Engineer: A tryptophan stands out on the helical site of our target, a DUF309 domain-containing protein from Megalodesulfovibrio gigas.
The target sequence is: MLLQAVAAFNARAYWDCHYLLEPLWLADRNPTRDFFKGLIQVAGGLYHVDRNNRAGAVSLLHKGPAYLRPFAPQCQGLDVAACRIQAAAVLEFVQAVPPALPLPALPDTLRPRL
The starting minibinder, 75 residues long, is: SLEEQIEELKQEVYELQQNGDSPDSEQIDKLKKAAFDLWWAVVDDELSGLDDERKEEYLEQLQEIFRILRELDKN

Computed backbone of the complex, before any changes:
Amino acid sequence: MLLQAVAAFNARAYWDCHYLLEPLWLADRNPTRDFFKGLIQVAGGLYHVDRNNRAGAVSLLHKGPAYLRPFAPQCQGLDVAACRIQAAAVLEFVQAVPPALPLPALPDTLRPRL
Amino acid sequence: SLEEQIEELKQEVYELQQNGDSPDSEQIDKLKKAAFDLWWAVVDDELSGLDDERKEEYLEQLQEIFRILRELDKN
């Protein structure tokens, strides 16, 4: 259920968030399929940040918000416009870290909320 | 290949599930990362030669792996 995935996201349980969203994505045969795909990729990008996978973080935090763009400003009760802005801020933070250095802990003020 | 990697991960996860011994959290975290990286490879790169039906088949297998890993993590 979407509300459970939102709760997981806001608790920074990004692996669980993606797991809870997967059935919604796979079952959806409508254009809203991309809404779920975008949410999964934002959550997955944040998971990669926390697991120090720069390449995965950059890829998913770039692609996720792109999938969400058609659903801005809000979709299914979620502030998609804010989600896209917050994900972009995290991507900018990640890209500012020199590639040779490990990713530092994401500051609390940058953690996206759904 | 992705097919071989998914199959190998699935077998490893099934063996842990059947073993009865609780794997430690570090082992579970490594497997969760590996499963997510395979998911990323299926979704993000969209392999040449994968039709939508094959892609969904891989994603369904990964979803089963995710379910088992989530259960193991709670034990």
How do they meet?

Analyst: That tryptophan, target Trp15, touches binder Lys32, Phe66 and Arg70. The binder presents its second and third helices, with aromatic side chains supplying much of the contact. However plausible they seem, all structures and binding effects here are computed, not measured.

Engineer: Take each binder replacement on the best design so far. Does D29K strengthen or weaken the complex?

Analyst: It is predicted to weaken it greatly. Binder Asp29, on helix 2, has no lasting target contact, yet the mutant cannot be placed reliably. Swapping a negative charge for a positive one near target Arg51 may cause repulsion.

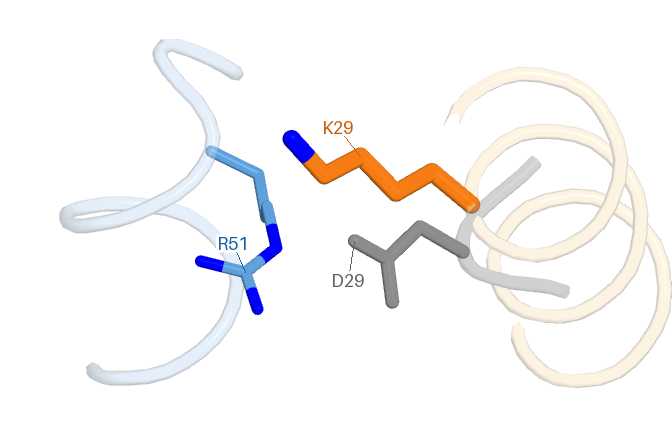
D29K beside target Arg51, with the old side chain gray, the new one orange and the target residue blue. The close-ups each come from a single predicted structure, whose polar contacts are dashed; only those that persist from model to model count as bonds in the text.

Engineer: K33A: good idea or bad idea for binding?

Analyst: Good idea; predicted affinity rises. Binder Lys33, on helix 2, only grazes target Tyr47 and Arg51. Alanine rests against that arginine while its backbone hydrogen-bonds to the tyrosine. A small, uncharged side chain probably lets the helix settle closer. K33A is carried forward.

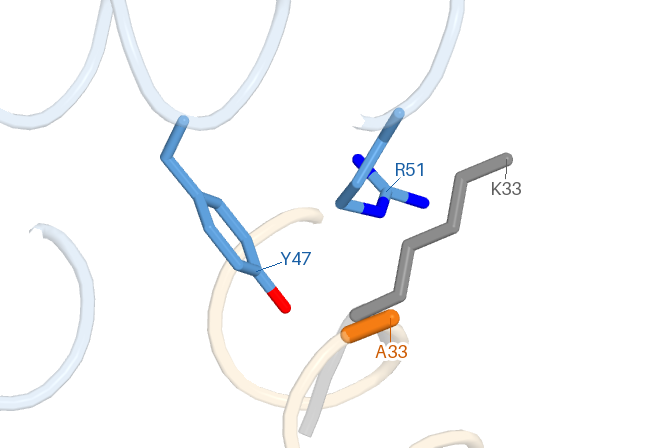
K33A with target Tyr47 and Arg51.

Engineer: Is the F36Q mutant an upgrade or a downgrade?

Analyst: A predicted downgrade. Binder Phe36, on helix 2, lies among target Trp15, His18, Gly44, Tyr47, His48 and Leu60. Glutamine gains a hydrogen bond to target His18 but no longer reaches the glycine, leucine or other histidine. That bond probably fails to repay the cost of burying a polar amide.

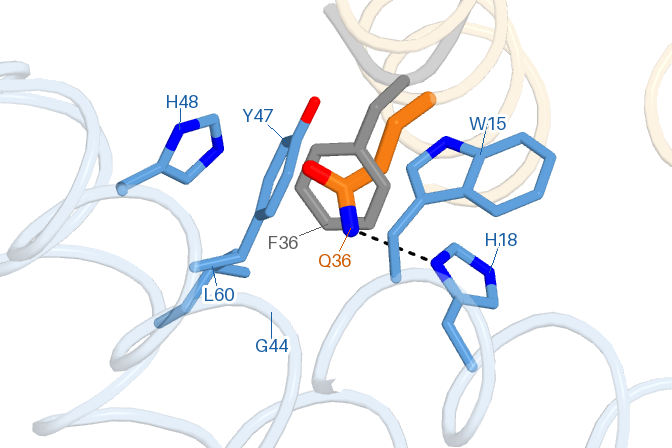
F36Q with target Trp15, His18, Gly44, Tyr47, His48 and Leu60.

Engineer: Is D37A expected to increase affinity?

Analyst: No, a decrease is expected. Binder Asp37, on helix 2, forms a salt bridge with target Arg51, whereas alanine finds no steady partner. Binder Trp40 also leaves target Ala55, Gly56 and Ser59. Losing the negative charge is a likely cause.

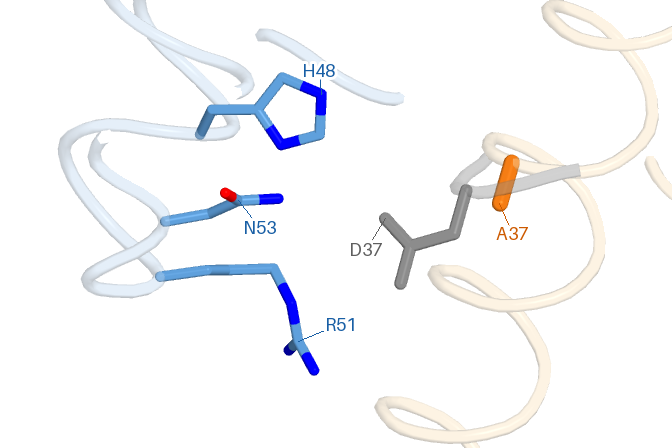
D37A with target His48, Arg51 and Asn53.

Engineer: Does D37H strengthen or weaken the complex?

Analyst: It weakens the modelled complex. Histidine trades the salt bridge with target Arg51 for a hydrogen bond to target Asn53. A mostly neutral polar group apparently cannot stand in for the acid, so the binder keeps Asp37.

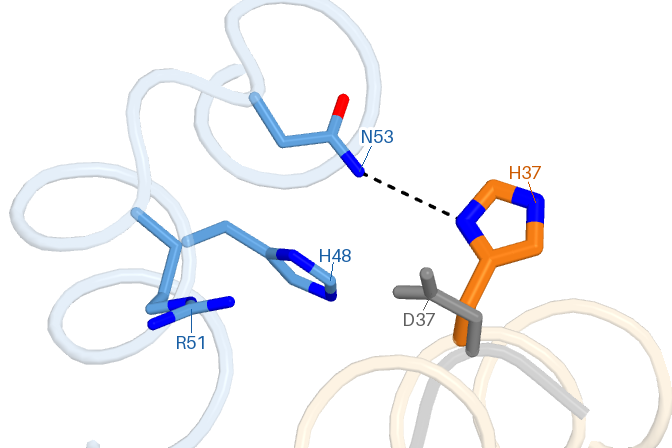
D37H with target His48, Arg51 and Asn53.

Engineer: Is F36A a good idea or a bad one?

Analyst: A bad one; predicted binding drops sharply. Alanine only brushes target Trp15, His18 and Tyr47, and binder Trp40 shifts toward target Ile40 and Gln41. A lone methyl probably leaves much of the ring's space unfilled.

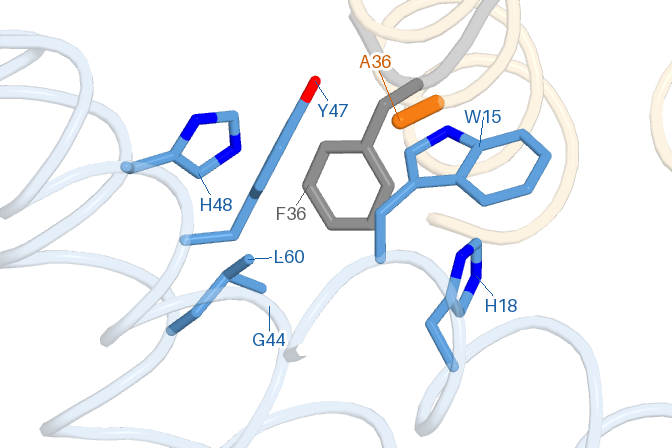
F36A with target Trp15, His18, Gly44, Tyr47, His48 and Leu60.

Engineer: For binding, is A33I an upgrade or a downgrade?

Analyst: A large downgrade, by prediction. Isoleucine still touches target Arg51, but the backbone hydrogen bond to target Tyr47 disappears. Lysine also lacks that bond, which suggests that bulk here holds the helix away. The binder retains Ala33.

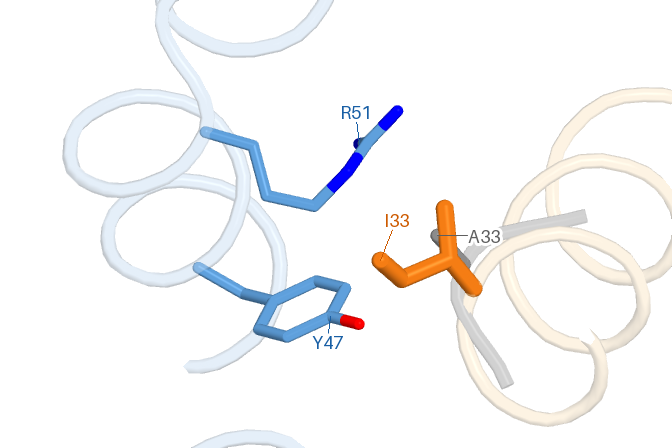
A33I with target Tyr47 and Arg51.

Engineer: Should we expect D37E to increase affinity?

Analyst: No, little change is expected, and binder Asp37 stays. Like histidine, glutamate gives up the bridge to target Arg51 and hydrogen-bonds to target Asn53, yet it fares better. Negative charge in this area may matter more than one particular salt bridge.

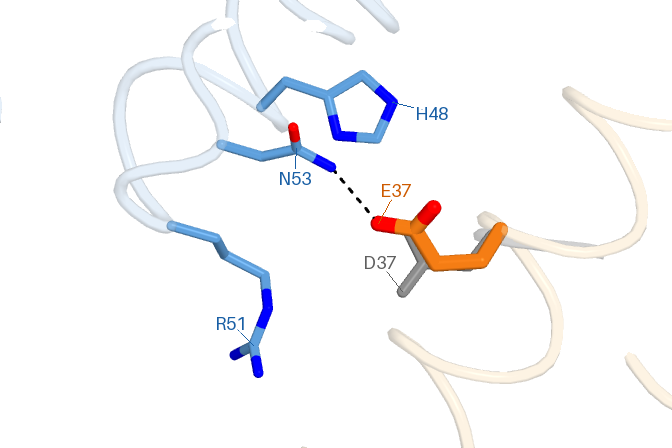
D37E with target His48, Arg51 and Asn53.

Engineer: Does K32Q make the complex stronger or weaker?

Analyst: Much weaker, in the prediction. Binder Lys32, on helix 2, lies against target Trp15 and makes a backbone hydrogen bond to it. Glutamine does both too. Binder Gln63 loses touch with target Leu26, but the contacts do not explain so large a drop.

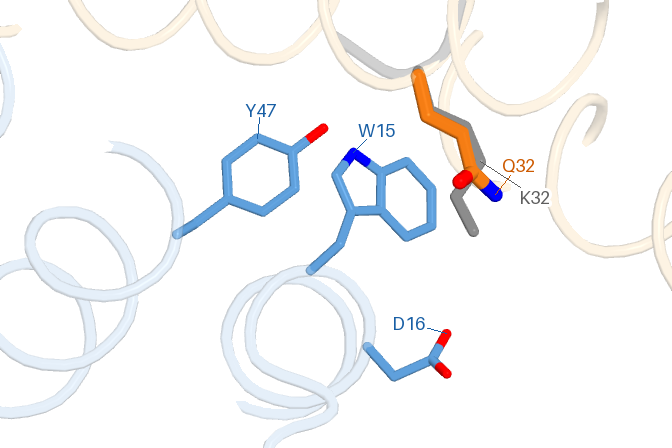
K32Q with target Trp15, Asp16 and Tyr47.

Engineer: R70Y: good idea or bad idea?

Analyst: Good idea; computed affinity rises. In the best design so far, Arg70 on helix 3 forms a salt bridge with target Asp16 and touches target Tyr19. Tyrosine sits against both of those and target Trp15, while binder Lys32 takes over the bridge. A ring probably suits this aromatic patch. Binder Arg67 and Leu69 gain contacts there too, and R70Y is kept alongside K33A.

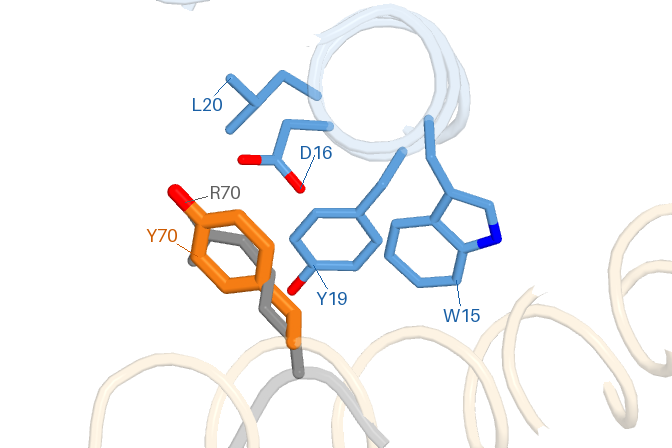
R70Y with target Trp15, Asp16, Tyr19 and Leu20.

Engineer: Is Y70N then an upgrade or a downgrade?

Analyst: A steep predicted downgrade. Asparagine hydrogen-bonds to target Trp15 but gives up the ring's broad packing. Binder Lys32 and Ala33 lose their backbone hydrogen bonds to the target, and the lysine loses its salt bridge. A short polar side chain seems unable to cover this patch.

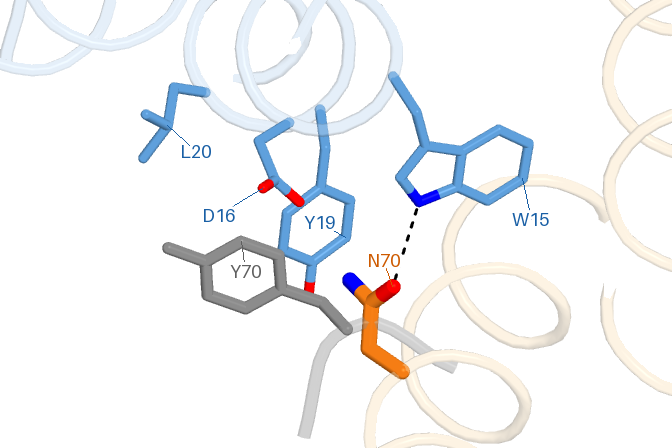
Y70N with target Trp15, Asp16, Tyr19 and Leu20.

Engineer: Is F36I expected to raise affinity?

Analyst: Yes, an increase is expected. Isoleucine keeps target His18 and Tyr47 and picks up Trp15, while letting go of target Gly44, His48 and Leu60. Nearby, binder Ala33 now nestles against target Tyr47, and binder Trp39 reaches target His18 and Trp25, though it loses its hydrogen bond to target Glu22. The salt bridge from binder Lys32 also goes.

Given how glutamine and alanine fare, this position seems to need hydrophobic bulk, and a compact branched shape may let its neighbors fit better than the ring does. F36I joins the best design so far.

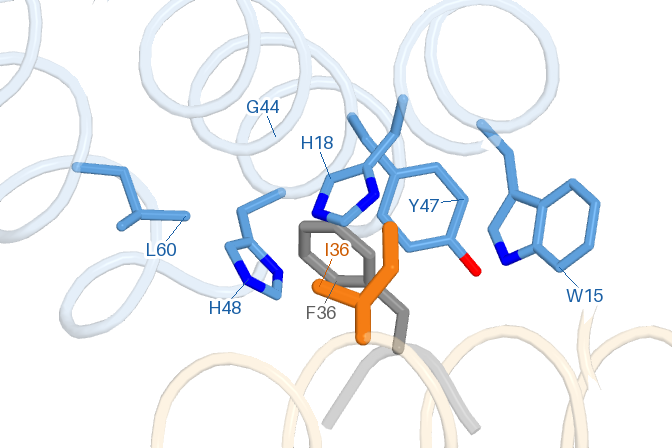
F36I with target Trp15, His18, Gly44, Tyr47, His48 and Leu60.

Engineer: Does D29E strengthen or weaken the complex?

Analyst: Neither, as modelled, so binder Asp29 remains. It now skims target Tyr47 and Arg51, and glutamate skims only the tyrosine. Set beside the lysine mutant, this suggests that charge counts for more than exact length here.

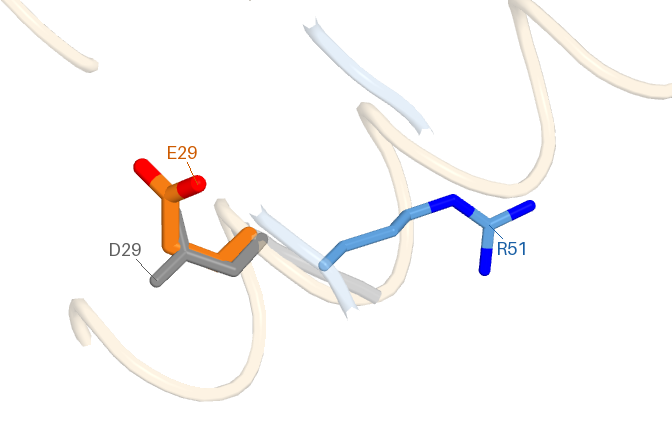
D29E with target Arg51.

Engineer: Is R67K a good or bad idea for binding?

Analyst: Neither, really; predicted binding holds steady. Binder Arg67, on helix 3, leans on target Tyr19, and lysine does the same. Either long, positive side chain seems adequate, and the arginine stays.

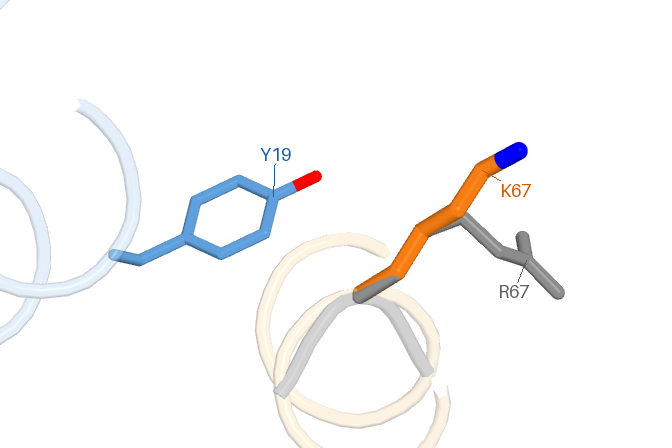
R67K with target Tyr19.

Engineer: Is the W40F mutant an upgrade or a downgrade?

Analyst: A downgrade in predicted binding. Binder Trp40, on helix 2, now hydrogen-bonds to target His18 and lies against target Lys37, Ile40, Gln41 and Leu60. Phenylalanine keeps much of that packing but has no ring NH to donate the bond. Binder Trp39 and Leu59 also part from target Leu26, and binder Glu56 from target Arg29. Both the indole's size and its donor may matter, and the tryptophan is retained.

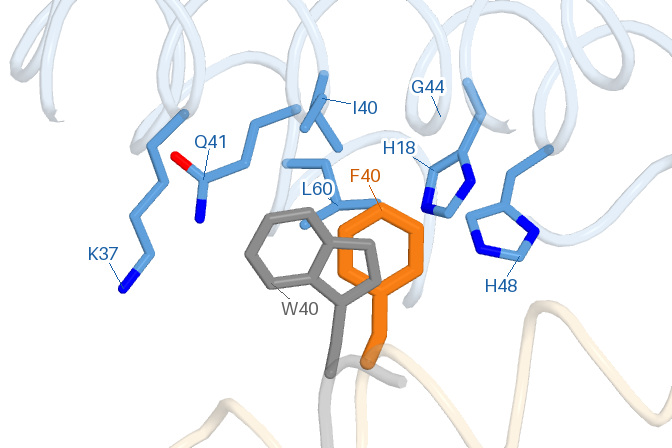
W40F with target His18, Lys37, Ile40, Gln41, Gly44, His48 and Leu60.

Engineer: Is K32R expected to increase affinity?

Analyst: No, a large decrease is expected. Binder Lys32 has its packing and backbone hydrogen bond with target Trp15, whereas the mutant has no dependable bound arrangement from which to read contacts. Since arginine keeps the charge and glutamine also fares poorly, lysine's slim shape and charge may be needed together.

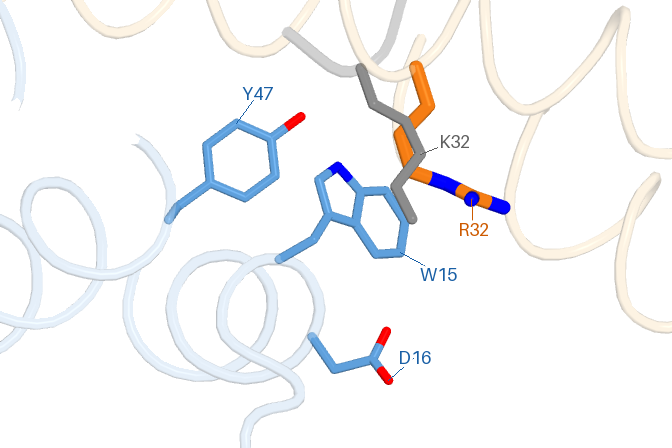
K32R with target Trp15, Asp16 and Tyr47.

Engineer: Does K30E strengthen or weaken the complex?

Analyst: It is predicted to do neither. Binder Lys30, on helix 2, has no regular target partner, while glutamate forms a salt bridge with target Arg51. An exposed ion pair competes with water, which may be why it adds so little. The replacement is not kept.

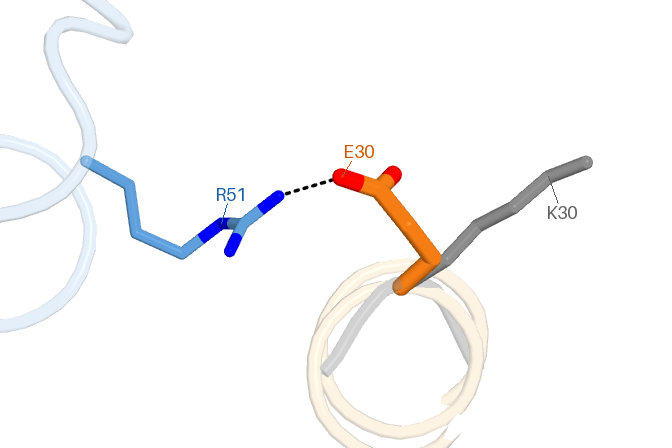
K30E with target Arg51.

Engineer: Which design is best overall?

Analyst: The one carrying K33A, F36I and R70Y. It is predicted to bind far better than the start, with a confidently modelled interface.
Its sequence is: SLEEQIEELKQEVYELQQNGDSPDSEQIDKLKAAAIDLWWAVVDDELSGLDDERKEEYLEQLQEIFRILYELDKN

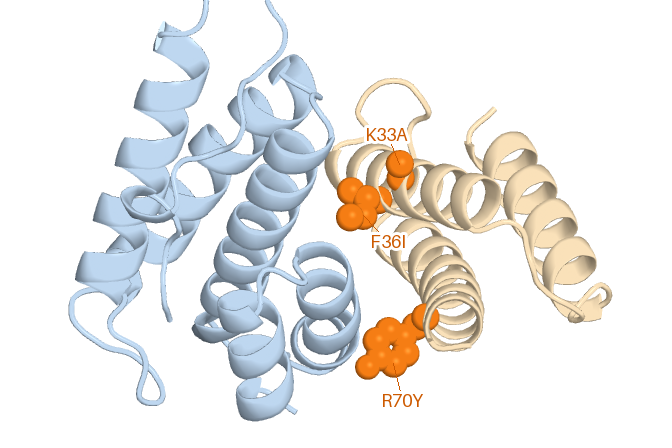
The final complex, with the target pale blue, the binder pale orange and the side chains changed by K33A, F36I and R70Y as orange spheres.

Engineer: What does this target want from a binder?

Analyst: The predictions favor close, largely nonpolar packing around target Trp15, His18, Tyr19 and Tyr47. On binder helix 2, that means lysine at 32, a small residue at 33, a compact but substantial hydrophobe at 36, and tryptophan at 40 to pack and donate a hydrogen bond. On helix 3, they favor tyrosine at 70 beside binder Phe66, with arginine or lysine at 67.

Binder Trp39, Val43 and Leu59 cover the patch around target Trp25 and Leu26, while binder Asp44 and Glu56 pair with target Lys63 and Arg29, respectively, although no mutant probes those positions. Near target Arg51, the predictions favor acids at binder positions 29 and 37.

They argue against these choices in the binder: lysine at 29, glutamine or arginine at 32, bulk at 33, a tiny or polar residue at 36, loss of the charge at 37, a smaller ring at 40 and a short amide at 70. A new hydrogen bond or salt bridge alone is no assurance of better predicted binding.